Mutating a minibinder against an archaeal phosphoesterase

The target is a phosphoesterase from a Candidatus Helarchaeota archaeon.

Target sequence: MGNTIKLGLIADTHIPTRARELPARLFEIFRDVDHIIHAGDYVNYTVIEELQKIAPMTGCYGNMDPTILKNKLTKVATLKIEKRIIKVIHDLGWGSRIKKLQKSGQFDVLVYGHTHKPSIKKEKNLILINPGSAPNAFMTSNSVGILYITPENIDCEILNYHCLKAGGFLLP

Starting minibinder: MPRRPRRPRTIEVTMTFVSDDDPDEYVAELEYGNPDAPDPGRATVEVDGRPRYLLFAAPGVKARLRRRPQ

Predicted starting complex, target first:
């Protein structure tokens, strides 16, 4: 039996402005996650309603979010799970800011968004992860992230919608 | 569409609201696989006279929220 805590990482959903709904594959990928982290740019509250059907979620707001949502969320969210500190911020900024954050040592994982580009960067025992943009029907990749937490280890991956290991098929 | 039932377990999530004045810590104890959990909602706190959303709950998960003293 696994003692692994699984966190679903999602950002830049832009519903309904860039996509009409969360993709069906998201619900399969997140089926067994324990918690969901949204790193901003929802844009409609319906994103939260749909995600909370899967698992409890925490999130920050992004630059495209409406004022009503920005007033209810925070610009930076910080979670502590199994003694791991996870910081969530939509816009990470430039490289010098990133290095300053890395040197602070005040977190184990930084989840961000904004660029719509999935990325994992590991430096000095820190993980910086951008899950990408979940519902993008056009020119950018569609992805989410998974963070795995055990007492001994943190691991992560980026998952796109072109490949499912479980089930064994690819969707167009 | 039916989902696989979650095994009962408890996960502690500590969350911090950072404000300019006073960063408060809030601890959510999430009890999974609880058929008596209330309808999904939001765990909210009031910070500077405004409700803030700490956690969006899920079906079958009971959340107990408490403020950690400073």
């Amino acid at each position: 039996m696994g003692n692994t805590i699984k966190l679903g990482l999602i950002a830049d959903t832009h519903i309904p402005t860039r996509a009409r709904e969360l993709p069906a594959r998201l619900f399969e990928i997140f089926r067994d996650v324990d918690h969901i982290i949204h790193a901003g740019d929802y844009v409609n509250y319906t994103v939260i309603e749909e995600l909370q059907k899967i698992a409890p979620m925490t999130g920050c707001y992004g630059n495209m979010d409406p004022t009503i949502l920005k007033n209810k969320l925070t610009k930076v969210a910080t979670l502590k799970i199994e003694k791991r500190i996870i910081k969530v911020i939509h816009d990470l900024g430039w490289g010098s800011r990133i290095k300053k954050l890395q040197k602070s040592g005040q977190f184990d994982v930084l989840v961000y968004g904004h660029t719509h580009k999935p990325s994992i960067k590991k430096e000095k025992n820190l993980i910086l992860i951008n899950p990408g943009s979940a519902p993008n029907a056009f020119m950018t990749s569609n992805s989410v992230g998974i963070l795995y937490i055990t007492p001994e280890n943190i691991d992560c991956e980026i998952l796109n919608y072109h490949c499912l290991k479980a089930g064994g098929f690819l969707l167009p | 569409m039916p989902r696989r039932p979650r095994r009962p377990r408890t996960i502690e999530v500590t969350m911090t609201f950072v404000s300019d004045d006073d960063p408060d810590e809030y601890v959510a104890e999430l009890e999974y696989g609880n058929p008596d959990a209330p309808d999904p909602g939001r765990a909210t706190v009031e910070v500077d006279g405004r409700p803030r959303y700490l956690l969006f709950a899920a079906p079958g998960v009971k959340a107990r929220l408490r403020r950690r003293p400073q």

Every structure and outcome here reflects a computed view of the interface, with nothing measured in a lab.

Does R3H/T14S/L30S/L54Q impair predicted binding? Yes, severely. In the starting binder, R3 hydrogen bonds to the target backbone at K53 and I54, T14 pairs backbone to backbone with target K80, L30 rests on target P56, and L54 grazes target T58. The variant cannot be placed reliably. Losing the leucine against proline may contribute, but no mutation can be singled out, and the starting design remains the parent.

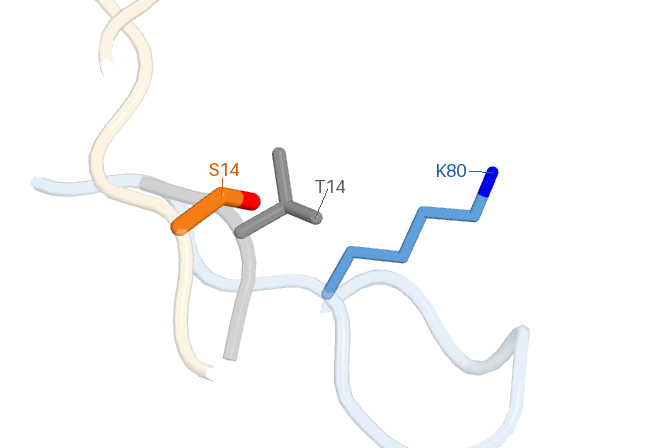
T14S near target K80, with the variant laid onto the parent's pose, the old side chain gray, the new one orange and the target blue. Here and below, any dashes link polar atoms that lie close in one sampled model; a bond that most other predictions lack is treated as absent in the text.

What does A57L do to predicted affinity? It raises it sharply. This binder loop residue hydrogen bonds to target Q52 through its backbone both before and after the mutation. Elsewhere, binder R9 gains a bond to the backbone of target T4, but the leucine side chain shows no new contact to explain the size of the gain. A57L is carried forward.

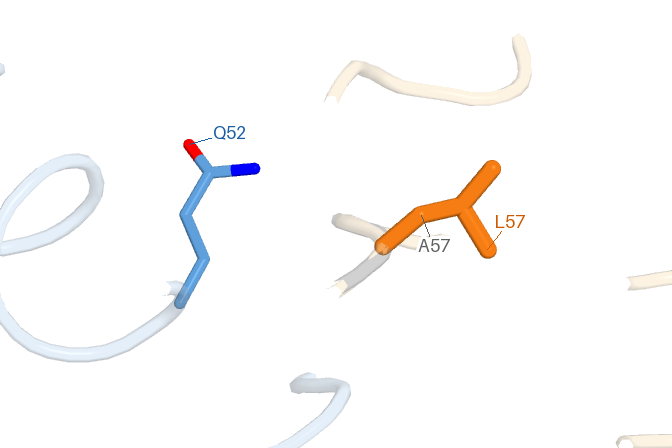
A57L beside target Q52.

What happens to predicted affinity when F56A is introduced? It falls steeply. F56, on the binder's fourth strand, nestles against target Y45, I48, Q52, M57 and L73. Alanine keeps the backbone bond to target M57 and the packing against Q52, but loses the rest. In this parent, that probably leaves a largely hydrophobic patch poorly covered, even though binder R42 now leans on target Y45. The parent keeps F56.

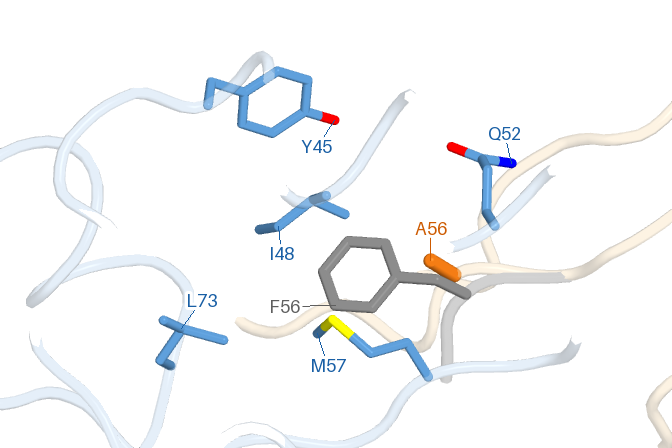
F56A among target Y45, I48, Q52, M57 and L73.

Does R6H/R9H/F56L/A58T impair modelled binding? Yes, greatly, and the set is dropped. In the parent, R6 bonds to the target backbone at V33 and I54, R9 forms a salt bridge with target D34, F56 covers the hydrophobic patch, and A58 sits against target A55 and P56. Histidine is shorter than arginine and mostly uncharged, leucine covers less than phenylalanine, and threonine adds bulk. Any of these could matter, but the variant has no dependable pose to inspect.

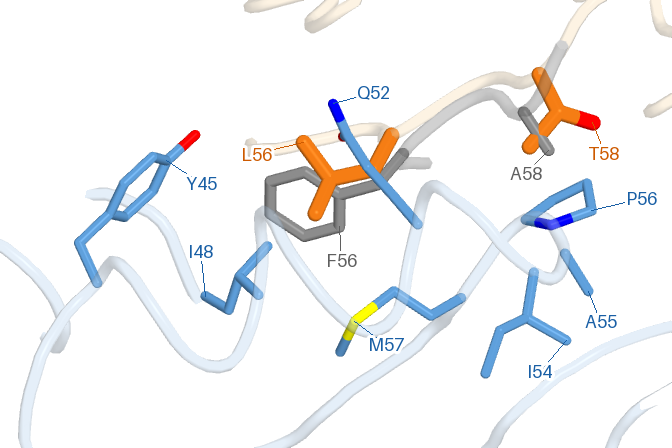
F56L/A58T with target Y45, I48, Q52, I54, A55, P56 and M57.

What does R9T/E12Y/T14D/L55Y do to computed affinity? It lowers it a great deal, again leaving the pose uncertain. Threonine cannot reproduce binder R9's salt bridge to target D34, and aspartate is a poor strand former to put where binder T14 pairs with target K80. Binder E12 and L55 only brush the target, so tyrosines there might crowd it. These remain guesses, and the parent stands.

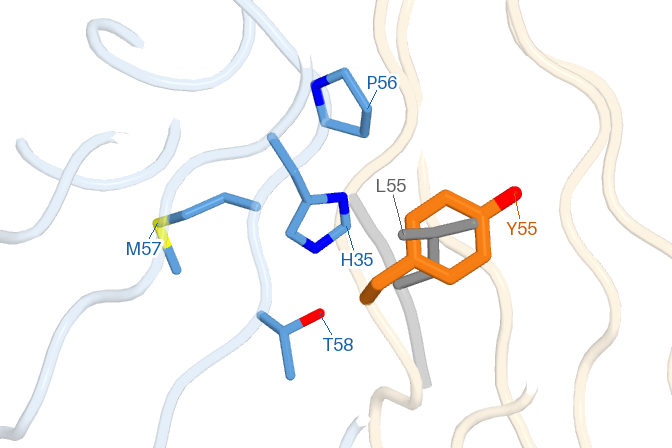
L55Y near target H35, P56, M57 and T58.

What happens to predicted affinity with Y53L? It falls. Both side chains at this position on the binder's fourth strand lie against target K72, and the backbone bond to K72 survives. Neighboring binder R52 loses its own packing against that lysine, though so small a difference is at best a partial explanation. The parent is unchanged.

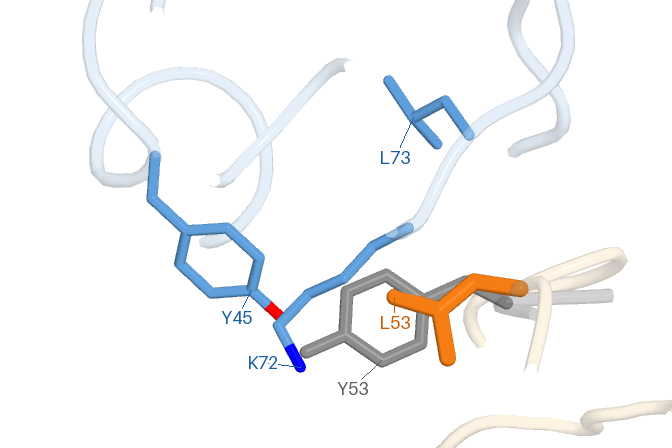
Y53L near target Y45, K72 and L73.

Does D24V/R42K/Y53L/F56A impair predicted binding? No, it improves it, even though Y53L and F56A each hurt alone. Binder R42 hydrogen bonds to target Y45, whereas K42 lies against that ring and bonds to target Q52. Binder L53 now packs against target L73, and binder M15 picks up target T58 and L79. Binder A56 again gives up most of phenylalanine's contacts, while position 24 has no lasting contact in either form.

Target Y45 and L73 both belong to the patch that phenylalanine covered, so the lysine and leucine may be sharing its old job. The round does not isolate a cause, but it shows that a mutation's effect alone is an unsafe guide to a combination. All four enter the parent.

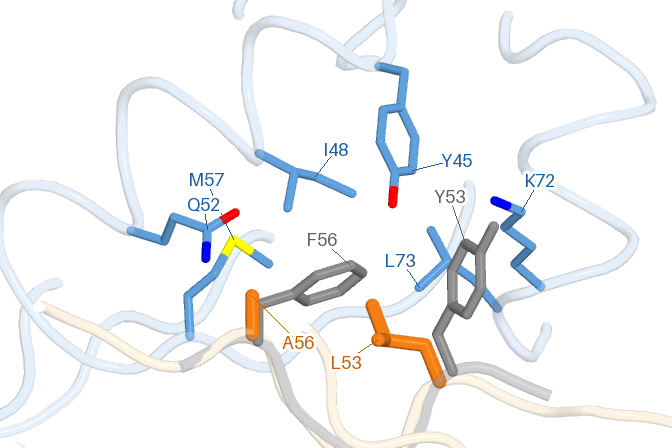
Y53L/F56A with target Y45, I48, Q52, M57, K72 and L73.

What does L54V do to modelled affinity? It lowers it sharply. Binder L54, on the fourth strand, only skims target T58, and valine even adds a backbone bond to target Q52. The losses are elsewhere: binder R3 and T14 stop packing against target I54 and K80 respectively, and binder R6 loses its bond to target V33. Leucine may therefore support the binder's shape or seating. It stays.

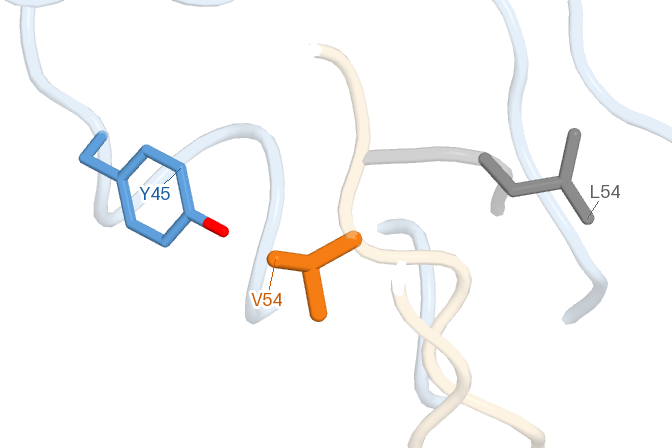
L54V near target Y45, with the parent laid onto the variant's pose.

What happens to predicted affinity when M15V/A37V/P38D/P51E is introduced? It rises. Binder P51 hardly reaches target N71 and K72, but E51 forms a salt bridge with K72, and removing proline may also suit the fourth strand. Binder V15 gives up methionine's packing against target T58 and L79, while nearby V13 gains target H35. Binder loop positions 37 and 38 make no stable contact before or after. The salt bridge is an appealing explanation, though untested alone, and the whole set is carried forward.

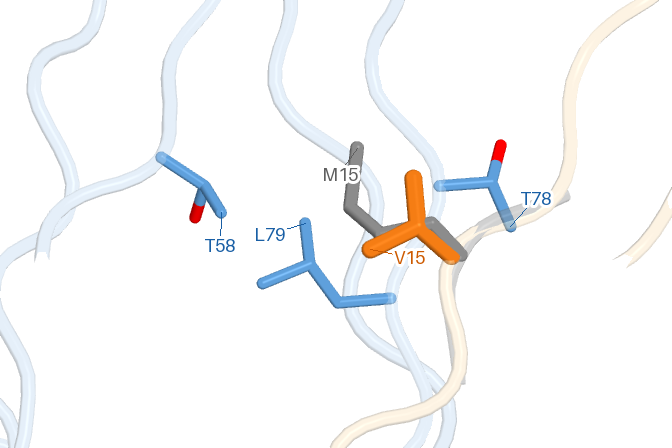
M15V near target T58, T78 and L79.

Does R6E/L30K/R52S/L57I impair computed binding? Yes, severely, with no trustworthy pose remaining. R6E puts a negative charge where the parent has a salt bridge to target D34, and L30K puts a charge where leucine meets target P56. R52S shortens a residue that bonds to the target backbone at N71 and L73, while L57I moves the side chain's branch closer to a backbone that bonds to target Q52. With several plausible causes, the loss cannot be assigned, and the parent is retained.

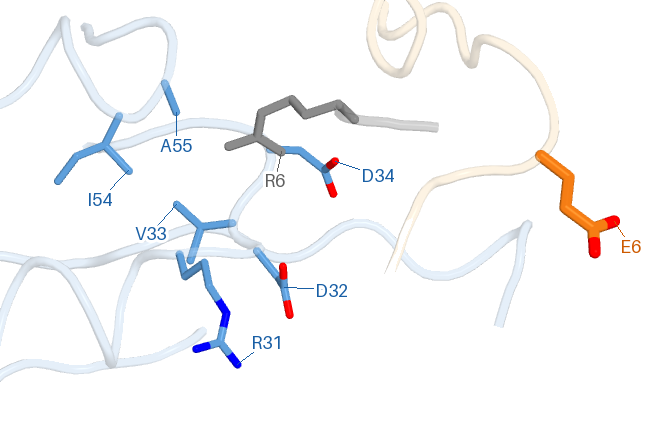
R6E near target R31, D32, V33, D34, I54 and A55, with the variant laid onto the parent's pose.

What does R3L/Y32F/R52E/A58G do to predicted affinity? It lowers it greatly. Binder E52 loses arginine's bonds to the target backbone at N71 and L73 and its close fit against T74. Binder F32 packs against target D34 and P56 but, lacking a hydroxyl, no longer bonds to the D34 backbone. Binder G58 only grazes target A55 and P56, and position 3 has no persistent contact either way. The losses probably add up, and none of these mutations is kept.

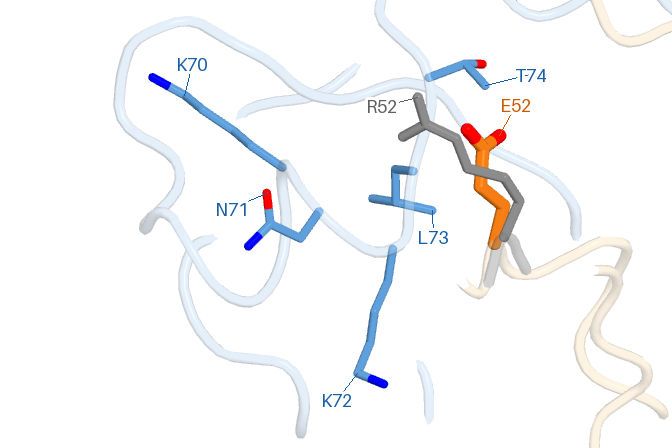
R52E beside target K70, N71, K72, L73 and T74.

What happens to modelled affinity with R4Y/R7I/L53F/A56N? It falls steeply, despite new contacts. Binder N56 adds hydrogen bonds to target Y45 and Q52 and touches I48, while binder F53 trades target L73 for Y45. However, binder G41 and K42 both lose their bonds to target Q52, suggesting that the larger residues disturb a better arrangement. Binder positions 4 and 7 have no steady hold on the target in either design. The parent stands.

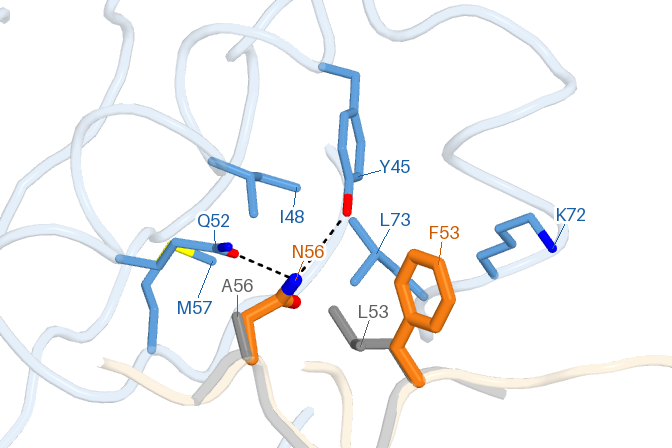
L53F/A56N with target Y45, I48, Q52, M57, K72 and L73.

Does L54P impair predicted binding? Yes, heavily. Proline skims target T58 just as leucine does, but contacts change elsewhere. Binder F17 and L53 gain target L73 and I48 respectively, while binder V13 and T14 lose packing against target H35 and K80, and binder K42 loses its bond to target Q52. Proline lacks a backbone NH and may distort the strand. Since strand-friendly valine also fares badly, leucine's shape probably matters too, and it is kept.

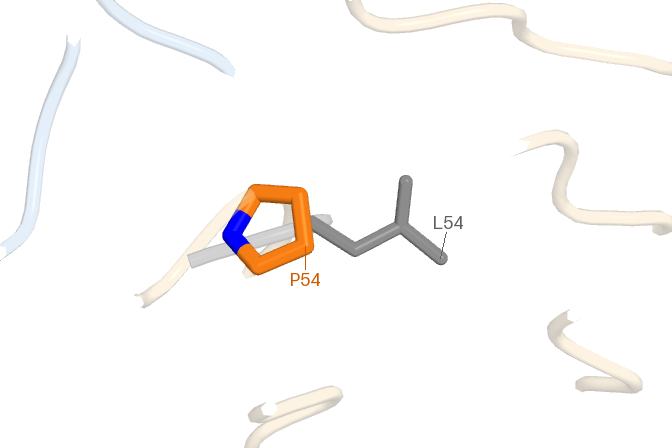
L54P, with no target residue close enough to be drawn.

What does I11L/E12V/V13T/L55M do to computed affinity? It lowers it. On the binder's first strand, I11 packs against target I5 and D34, and V13 against target H35 and I81. Their replacements make only glancing contact, and V12 loses glutamate's light touch. The pose shifts, with binder M55 meeting target H35 and P56 and binder T16 pairing with target K80, while binder R6 loses its salt bridge to target D34. The original side chains may help hold the strand in register. The set is dropped.

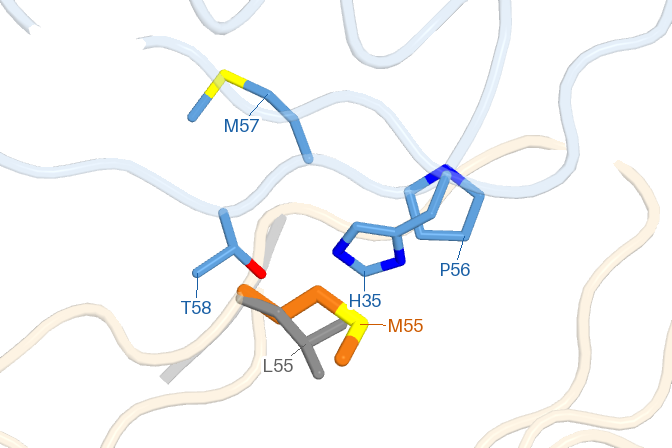
L55M near target H35, P56, M57 and T58.

What happens to predicted affinity when R3Q/E12I/L53I/L55M is introduced? It holds about steady. Binder I53 keeps the backbone bond and packing with target K72 but loses L73. Binder M55 settles against target H35 as binder V13 leaves it, perhaps an even trade. Binder positions 3 and 12 have little or no contact before or after. With no clear gain, the parent stays.

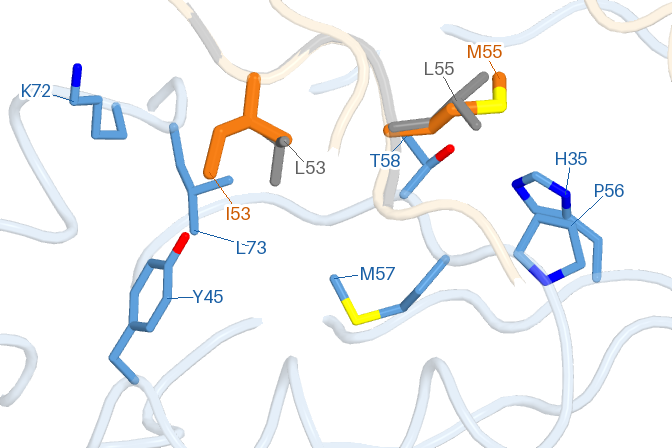
L53I/L55M with target H35, Y45, P56, M57, T58, K72 and L73.

The best design comes from the ninth round. It carries M15V/D24V/A37V/P38D/R42K/P51E/Y53L/F56A/A57L and is predicted to bind far better than the start.

Final sequence: MPRRPRRPRTIEVTVTFVSDDDPVEYVAELEYGNPDVDDPGKATVEVDGRERLLLALAPGVKARLRRRPQ

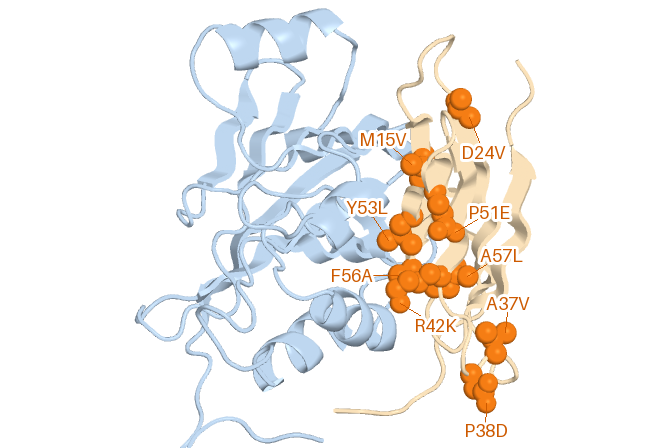
The final complex, with the target pale blue, the binder pale orange and side chains that differ from the start as orange spheres.

Against this target, the predictions favor a binder whose strands bond backbone to backbone with it: binder positions 14 and 16 with target K80 and T78, and positions 53 and 56 with target K72 and M57. Around that frame, they favor binder arginines at 6 and 9 beside target D34, a tyrosine at 32 bonding to the D34 backbone, and an arginine at 52 reaching the target backbone at N71 and L73. Nonpolar binder residues supply the packing, with I11 and V13 against target I5, H35 and I81, and L30 and A58 against target P56. Most of these preferences are inferred from grouped mutations, as is the value of binder E51 opposite target K72.

The target patch around Y45, Q52 and L73 appears to need cover, either from binder F56 or, in the better designs, from K42 and L53 alongside a small A56. Single mutations support leucine over alanine at binder position 57, and over valine or proline at 54, although neither leucine side chain makes much contact. The predictions disfavor uncovering that patch without compensation, and they disfavor combinations that replace the anchoring arginines, loosen the first strand's packing or displace the bonds to target Q52.